Client: An asparagine in one of the target's loops meets both helices of my 66-residue minibinder. The target is a LytR/AlgR family response regulator transcription factor from an uncultured Ruminococcus, possibly just one domain.

Target: MKVLICDDDKYIADEIQSKLTEFTDKHKIYFDIDVFYNGVAPMKSDASYDMAFIDIEMPQVNGLTLAAHLKAFNPNIIIFIITSHESYLDDAMDLDVFRYLSKPIDNDRFFRALNTAINYFHSNT

Starting binder: PFPFDYPGLDLDEDDLRTNAEYDEALRAYRANPTPETEARYLAALRAQFAQFRRLLRRLRERRERQ

Co-folded model of the target and the binder:
């Protein structure tokens, strides 16, 4: 699976990458991971991703704008939105994203959501 | 107004304005976190959710023409 991680908080981006690597070690799945610390570079890319972890609250490029860009190249992309604000979750209820994960990232919630996403990916490929 | 134009998304003038306000509001909030700057930022963020719905609709319509 080709995976994008995009968050201007380097600790969060590196934490997500570490969790994916841990999952690889315990399961028979390989992640080809691209990590970006801002939305500018990935907005210039024509790359097609199977899964993305995107922070909404980035300067210059809002994470939702990046999510729309990625969906243009792969309409079936599995998108996790990472957020520190729950006040807009009602506005998010009808959006075509796979999951919203709050910061700080809970380990059990992350791996349960990831398992569901991978089962979904294999069922729809 | 042009720094927030992403050509692959077919952004109109209102979209560009929404993107510019988001960037300014986030910058203002991070520089000086107050209830006022937070309220401005959250309003700008809600506008980004509304834009996202429109962008996904446009992408879906474009694919249906293919």
């Amino acid at each position: 699976m080709k995976v994008l991680i995009c968050d201007d908080d380097k600790y969060i981006a590196d934490e997500i990458q570490s969790k994916l690597t841990e999952f690889t070690d315990k399961h028979k799945i390989y992640f080809d991971i691209d990590v970006f610390y801002n939305g500018v570079a990935p907005m210039k890319s024509d790359a097609s991703y199977d899964m993305a972890f995107i922070d909404i609250e980035m300067p210059q490029v809002n994470g939702l704008t990046l999510a729309a860009h990625l969906k243009a190249f792969n309409p079936n992309i599995i998108i996790f939105i990472i957020t520190s604000h729950e006040s807009y979750l009602d506005d998010a209820m009808d959006l075509d994203v796979f999951r919203y994960l709050s910061k700080p990232i809970d380990n059990d919630r992350f791996f349960r959501a990831l398992n569901t996403a991978i089962n979904y990916f294999h069922s729809n490929t | 107004p042009f720094p927030f134009d992403y050509p692959g998304l077919d952004l109109d003038e209102d979209d560009l304005r929404t993107n510019a306000e988001y960037d300014e509001a986030l910058r203002a909030y991070r520089a000086n976190p107050t209830p006022e700057t937070e309220a401005r930022y959250l309003a700008a963020l809600r506008a980004q959710f509304a834009q996202f719905r429109r962008l996904l609709r446009r992408l879906r319509e474009r694919r249906e023409r293919q």

Consultant: That is the target's Asn62. Every structure and change in binding here is computed, and none is measured. Substitutions are always in the binder, the residues they contact are the target's, and each trial is compared with the current lead.

Client: The first trial is Tyr6→Trp with Gln51→Glu. Tyr6, in the opening loop, touches Met43, Val61 and Thr65 and hydrogen-bonds to Gln60's backbone. Gln51, in helix 2, grazes Thr65.

Consultant: The pair is predicted to impair binding. Trp6 moves to Asp46, His69 and Phe73, perhaps too large for tyrosine's place, and Glu51 has no lasting partner.

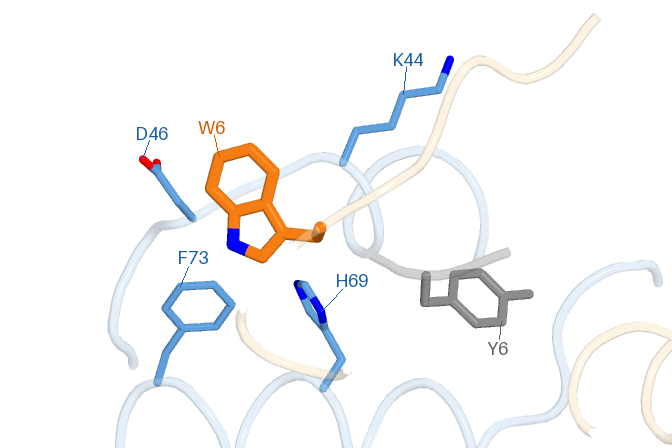
Tyr6→Trp near the target's Asp46, His69 and Phe73, with the old binder overlaid on the new pose (old side chain gray, new orange, target blue). In every panel, a dashed line is a polar contact in that particular model; some don't hold up in repeat predictions, and the text doesn't count them.

Client: What about Leu9→Phe and Leu59→Gln? Leu9, in the loop, rests on Ala68, and Leu59, in helix 2, on Ala72.

Consultant: Expect a weaker binder. Gln59 still reaches Ala72, but Phe9 finds no stable contact. A rigid ring may fit here less readily than leucine.

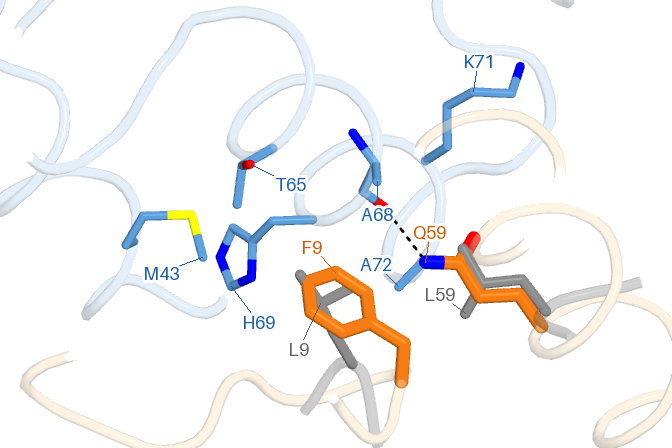
Leu9→Phe and Leu59→Gln with the target's Ala68, His69 and Ala72.

Client: And Tyr22→Phe with Gln48→Val? Tyr22, in helix 1, hydrogen-bonds to Asn62 and the backbones of Ile56 and Met58. Gln48, in helix 2, touches Asn62 and hydrogen-bonds to Thr65.

Consultant: These are predicted to improve binding, and both enter the current lead. Phe22 lies against Asn62, Val48 brushes Asn62 and Leu64, and the binder's Asn19 gains a hydrogen bond to Asn62. The lost bonds may not have repaid the cost of burying polar groups.

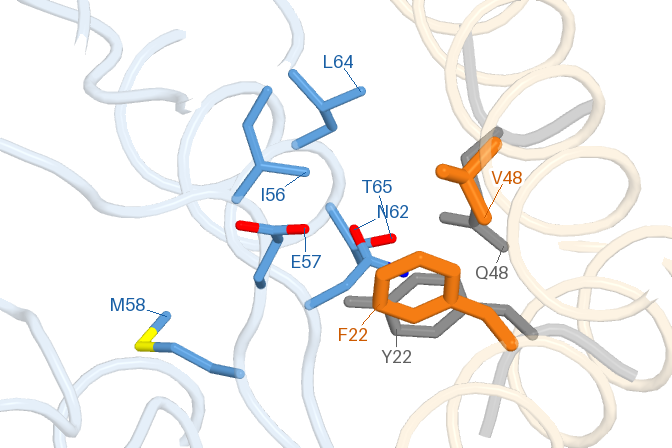
Tyr22→Phe and Gln48→Val with the target's Ile56, Met58, Asn62, Leu64 and Thr65.

Client: Next come Leu9→Tyr and Arg62→Lys. Leu9 now touches Met43, Ala68 and His69, while the binder's Arg62, in helix 2, skims Ala72.

Consultant: By the model, this variant is far less likely to bind. Tyr9 keeps only Met43, Lys62 has no regular partner, and the binder's Tyr6 loses Met43 and Thr65. The ring may unsettle the loop.

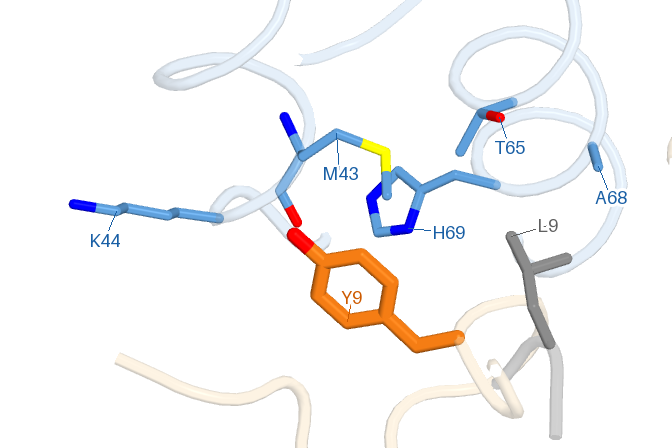
Leu9→Tyr with the target's Met43, Ala68 and His69.

Client: How about Phe4→Trp, Asp23→Asn and Leu42→Val? Phe4, in the loop, covers Val40, Gln60 and Val61. Asp23, in helix 1, bonds to Gln60's backbone, and Leu42, in helix 2, touches Tyr88.

Consultant: The combination is predicted to be deleterious. Asn23 and Val42 preserve those contacts, but Trp4 disengages, making its bulk a plausible cause.

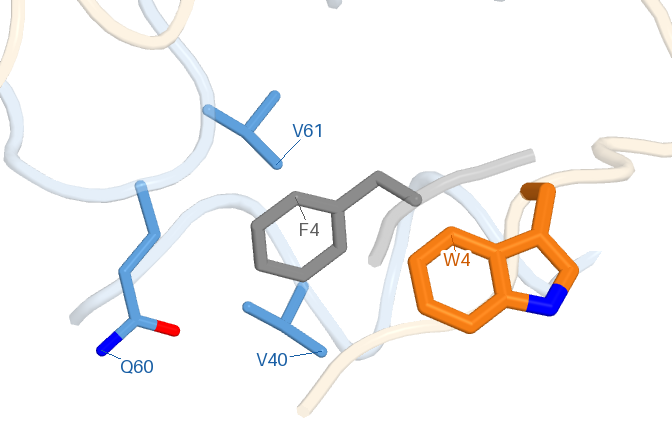
Phe4→Trp with the target's Val40, Gln60 and Val61.

Client: Suppose Leu9→Phe comes with Leu55→Ile? Both leucines touch Ala68, Leu55 from helix 2.

Consultant: A much weaker binder is expected. Phe9 holds Ala68 and His69 but loses Met43, and Ile55 hardly reaches Ala68. Both sites may prefer leucine's shape to other hydrophobic ones.

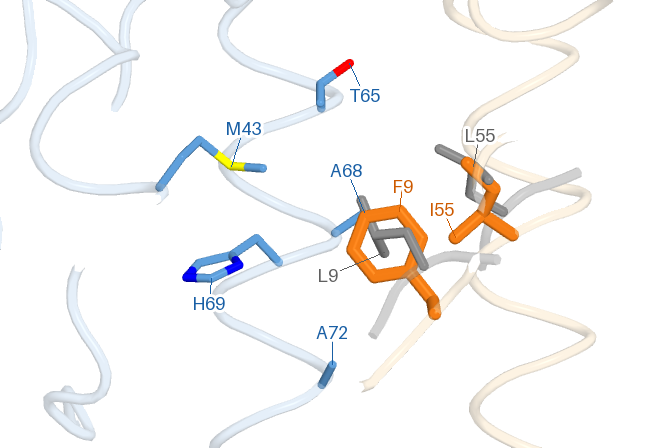
Leu9→Phe and Leu55→Ile with the target's Met43, Ala68 and His69.

Client: Then Tyr41→Phe and Phe49→Val, in helix 2? Tyr41 touches His85 and hydrogen-bonds to Glu57. Phe49 contacts Ile56, Leu64, Tyr88 and Leu89.

Consultant: Together they are predicted to be beneficial, so both carry forward. Phe41 keeps its neighbors without the hydrogen bond, Val49 touches only Leu64, and the binder's Phe22 gains Glu57. Less bulk may let the helices settle, though the contacts don't establish that.

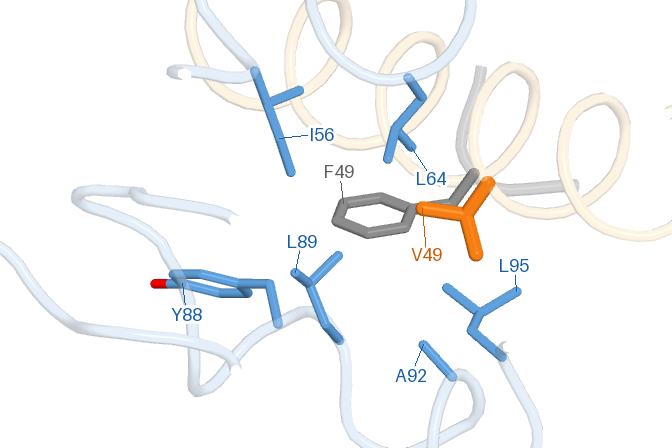
Phe49→Val with the target's Ile56, Leu64, Tyr88 and Leu89.

Client: What of Pro7→Glu, Asp23→Val and Phe41→Gln? Pro7's backbone, in the loop, hydrogen-bonds to His69. Asp23 meets Pro59 and Gln60's backbone, and Phe41 leans on Glu57 and His85.

Consultant: Binding is predicted to suffer. Glu7 lets go, Val23 touches Pro59 and Gln60 without a hydrogen bond, and Gln41 only grazes Glu57. Losing proline's rigidity, the bond or the ring could each matter.

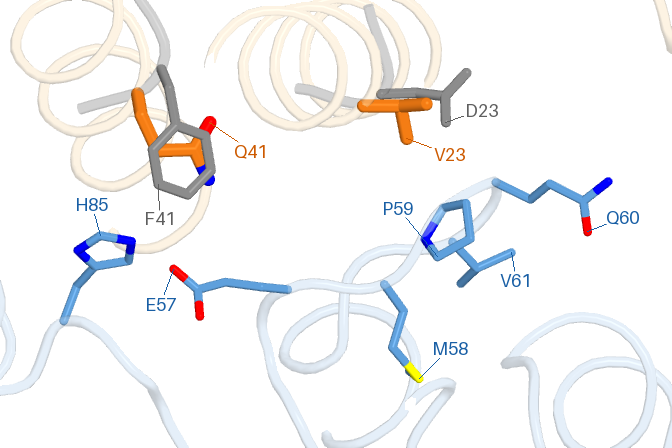
Asp23→Val and Phe41→Gln with the target's Glu57, Pro59, Gln60 and His85.

Client: And Phe22→His, Asp23→His and Arg63→Tyr? Phe22 lies against Ile56, Glu57 and Asn62, Asp23 bonds to Gln60, and Arg63, late in helix 2, touches Pro75.

Consultant: The model makes this one less likely to bind. His22 keeps Asn62 and bonds to Met58's backbone but leaves Ile56 and Glu57. His23 retains the Gln60 bond, and Tyr63 loses Pro75. Position 22 may value a nonpolar ring above a hydrogen bond.

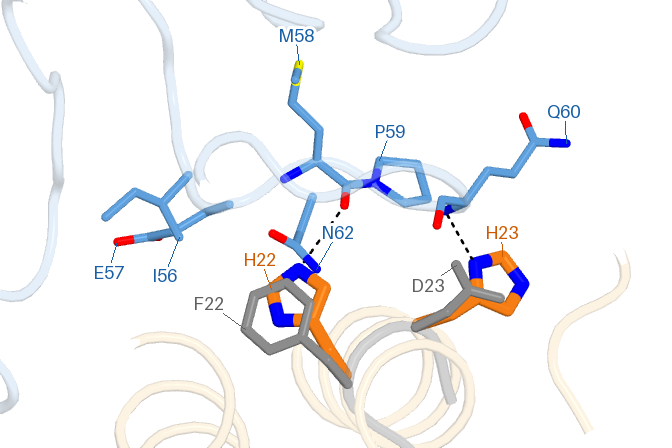
Phe22→His and Asp23→His with the target's Ile56, Met58, Gln60 and Asn62.

Client: Now Pro7→Gln, Leu26→Lys and Arg60→Leu. Pro7 bonds to His69, and Leu26, in helix 1, spans Glu57, Met58 and Pro59. The binder's Arg60, in helix 2, has no lasting contact.

Consultant: These are predicted to impair binding severely, and no reliable complex emerges. Putting a charge against Met58 and Pro59 may be costly, but the proline is gone too.

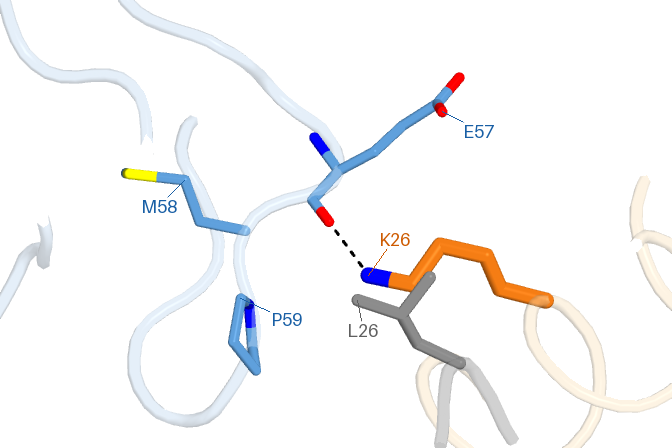
Leu26→Lys with the target's Glu57, Met58 and Pro59.

Client: What happens with Leu9→Gly and Phe22→Gly? Leu9 covers Met43, Ala68 and His69, and Phe22 covers Ile56, Glu57 and Asn62.

Consultant: The predicted effect is strongly deleterious, with the binder's placement uncertain. Glycine offers no side chain to bury and probably loosens both loop and helix.

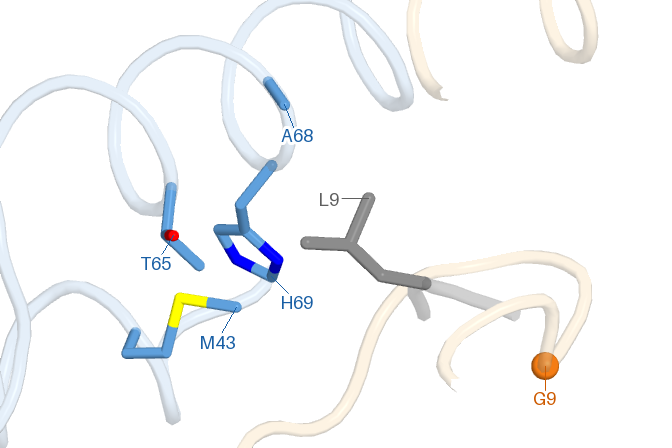
Leu9→Gly overlaid on the earlier design's pose, with the target's Met43, Ala68 and His69.

Client: Take Arg46→Tyr, Phe52→Asn and Arg53→Met, all in helix 2. Arg46 skims Tyr88, Phe52 sits among Leu64, Ala67, Ala68, Leu95 and Val97, and Arg53 touches Leu95.

Consultant: This variant is much less likely to bind, by the model, which cannot place it with confidence. Small, polar asparagine probably fills that hydrophobic pocket poorly, though the other substitutions may contribute.

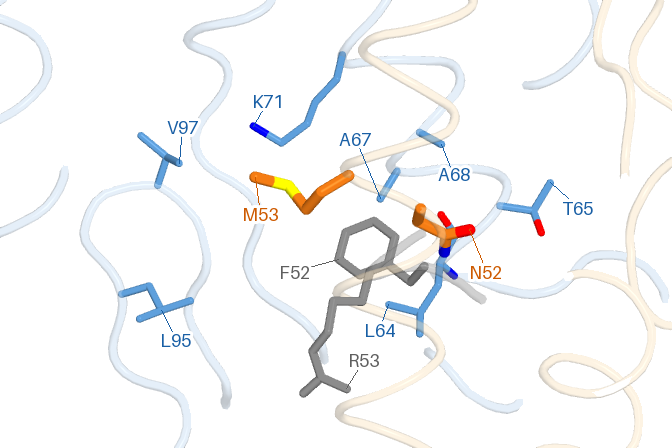
Phe52→Asn and Arg53→Met with the target's Leu64, Ala68, Leu95 and Val97.

Client: And Glu38→Asp, Gln51→Leu and Glu64→Ala, also in helix 2? Only Gln51 reaches the target, brushing Thr65.

Consultant: A stronger binder is expected, and all three join the current lead. Leu51 still just brushes Thr65 and the others stay clear, while the binder's Pro7 gains Met43 and Leu56 gains Ala68. The contacts offer no clear explanation, although leucine and alanine do suit helices.

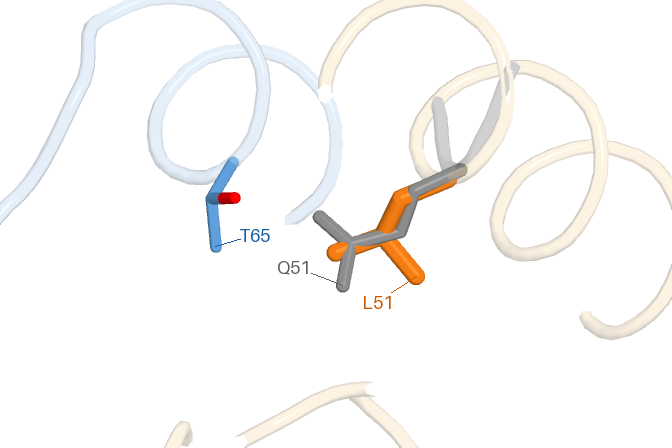
Gln51→Leu beside the target's Thr65.

Client: How do Asn19→Gln and Leu55→Met fare? Asn19, in helix 1, hydrogen-bonds to Asn62 and Thr65, and Leu55 rests on Ala68.

Consultant: They are predicted to impair binding greatly. Gln19 keeps only the Asn62 bond, while Met55 touches Thr65 and Ala68. Glutamine may be too long to bridge the two partners.

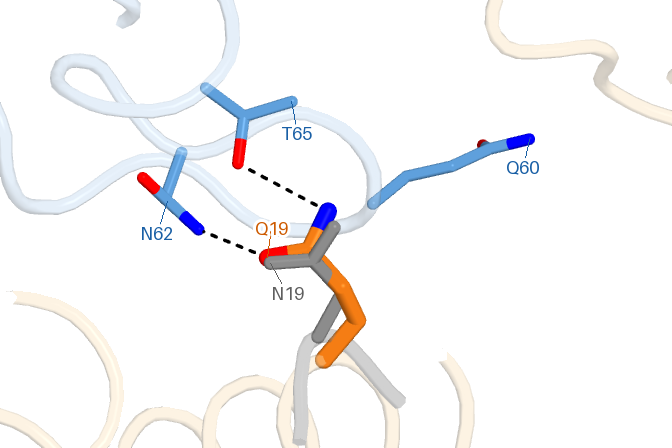
Asn19→Gln with the target's Gln60, Asn62 and Thr65.

Client: What about Leu11→Phe with Phe52→Tyr? Leu11, in the loop, has no regular partner, and Phe52 fills the pocket between Leu64 and Val97.

Consultant: The prediction is a weaker binder. Tyr52 bonds to Leu95's backbone but loses Val97. Phe11 reaches Met43 and Thr65 as the binder's Tyr6 loses Thr65 and Pro7 loses Met43, suggesting competition for that surface.

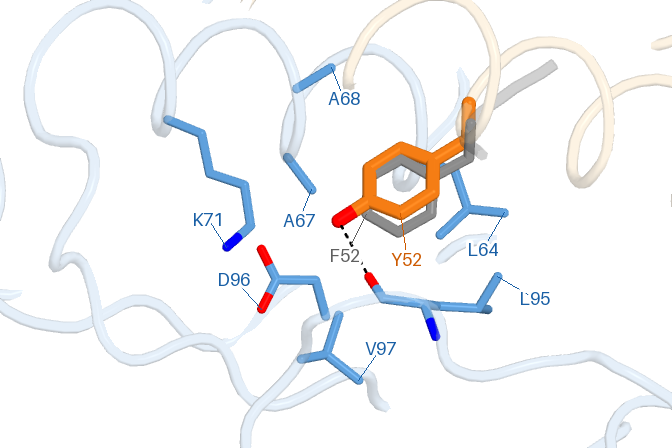
Phe52→Tyr with the target's Leu64, Leu95 and Val97.

Client: And Leu11→Phe and Phe52→Tyr plus Glu24→Ala? Glu24, in helix 1, makes no lasting contact.

Consultant: That too is predicted to be deleterious. Ala24 stays off the target, Tyr52 makes the same bond, and Phe11 again appears to displace its loop neighbors.

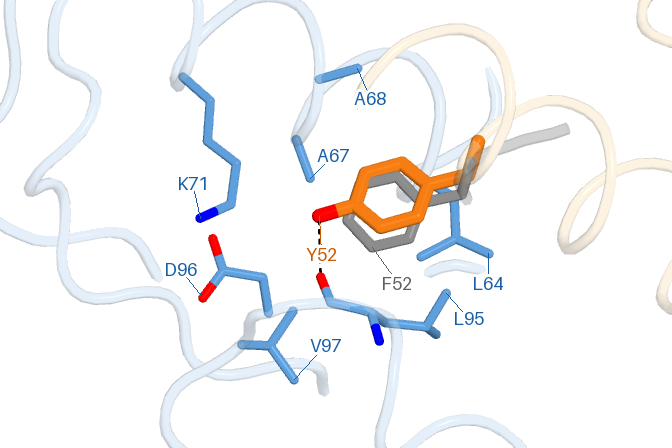
Phe52→Tyr with the target's Ala67, Ala68 and Leu95.

Client: Suppose Phe52→Tyr, in that pocket, is paired with Asp38→Glu, where the aspartate has no partner?

Consultant: This is predicted to be about neutral, so the current lead stays. Glu38 remains free, and Tyr52 again trades Val97 for the Leu95 bond. The pocket seems to accept either ring, which points to Phe11 as the likelier liability in the previous two trials.

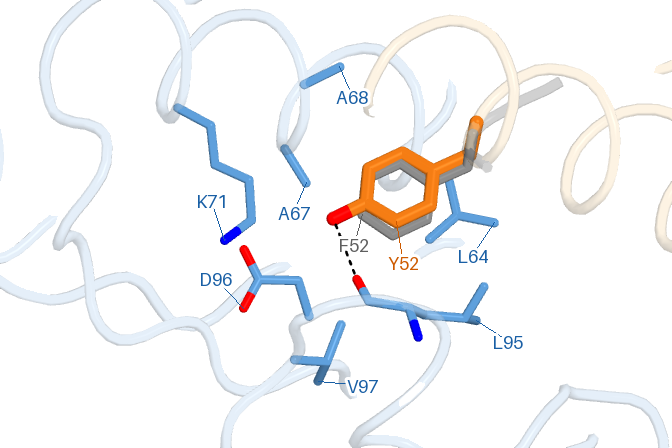
Phe52→Tyr with the target's Leu64, Ala68, Leu95 and Val97.

Client: Then Phe2→Ile and Phe22→Asn? Phe2, in the loop, has no steady partner, while Phe22 touches Ile56, Glu57 and Asn62.

Consultant: By the model, binding becomes far less likely. Ile2 stays off the target and Asn22 scarcely reaches Asn62, so the missing ring at 22 is the probable cause.

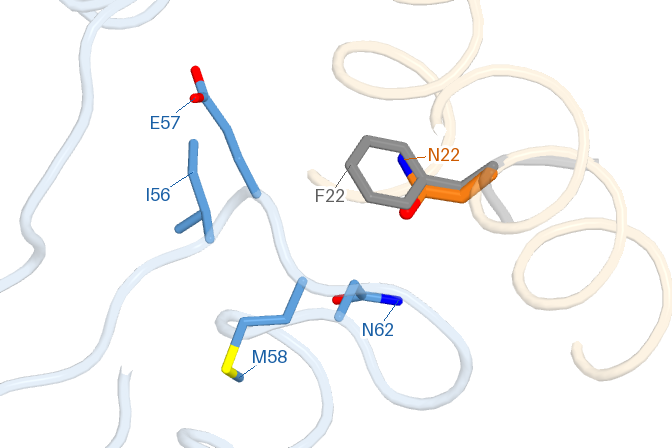
Phe22→Asn with the target's Ile56, Glu57 and Asn62.

Client: And Asn19→Tyr with Leu56→Asn? Asn19 bridges Asn62 and Thr65, and the binder's Leu56, in helix 2, touches Ala68, Lys71 and Asp96.

Consultant: A far weaker binder is expected, with no dependable docking. Tyrosine is probably too large for the bridge, and asparagine gives up leucine's nonpolar surface.

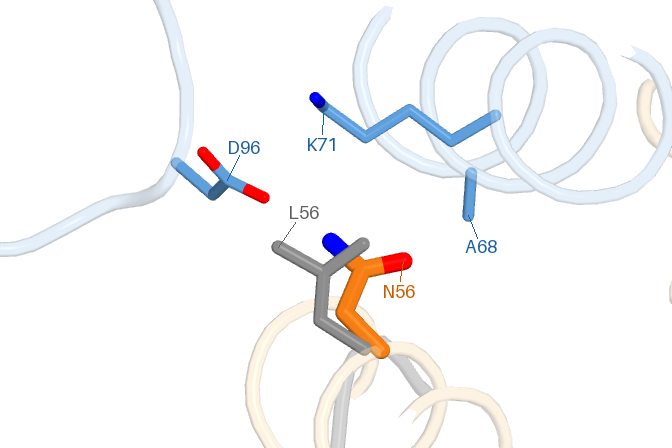
Leu56→Asn overlaid on the earlier design's pose, with the target's Ala68, Lys71 and Asp96.

Client: Which design is best overall?

Consultant: The one carrying Tyr22→Phe, Glu38→Asp, Tyr41→Phe, Gln48→Val, Phe49→Val, Gln51→Leu and Glu64→Ala. It is predicted to bind far better than the start, with a confidently modelled interface.

Final binder: PFPFDYPGLDLDEDDLRTNAEFDEALRAYRANPTPETDARFLAALRAVVALFRRLLRRLRERRARQ

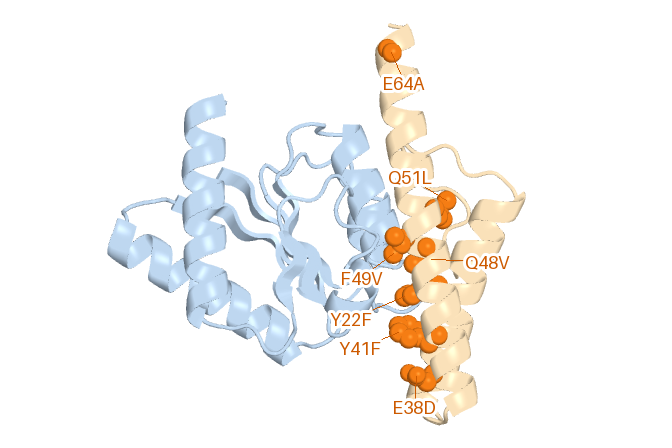
The final complex, target pale blue and binder pale orange, with side chains that differ from the start as orange spheres.

Client: So what does this target want from a binder?

Consultant: The predictions favor two aromatic anchors: phenylalanine at binder position 22, against the target's Ile56, Glu57 and Asn62, and phenylalanine or tyrosine at 52, in the pocket by Leu64 and Leu95. Around them they favor leucine at 9, 26, 55 and 56, phenylalanine at 41 and compact valines at 48 and 49. The favored design also keeps Tyr6 and Pro7 on Met43, Asn19 bridging Asn62 and Thr65, Asp23 bonded to Gln60's backbone, and Arg30 in an untested salt bridge with Asp8.

They disfavor bulkier residues at loop positions 4, 6, 9 and 11, small or polar replacements for the anchors, a charge at 26 and anything longer at 19. Since substitutions always came in groups, each preference is an inference, but nonpolar fit generally appears to count for more than extra hydrogen bonds.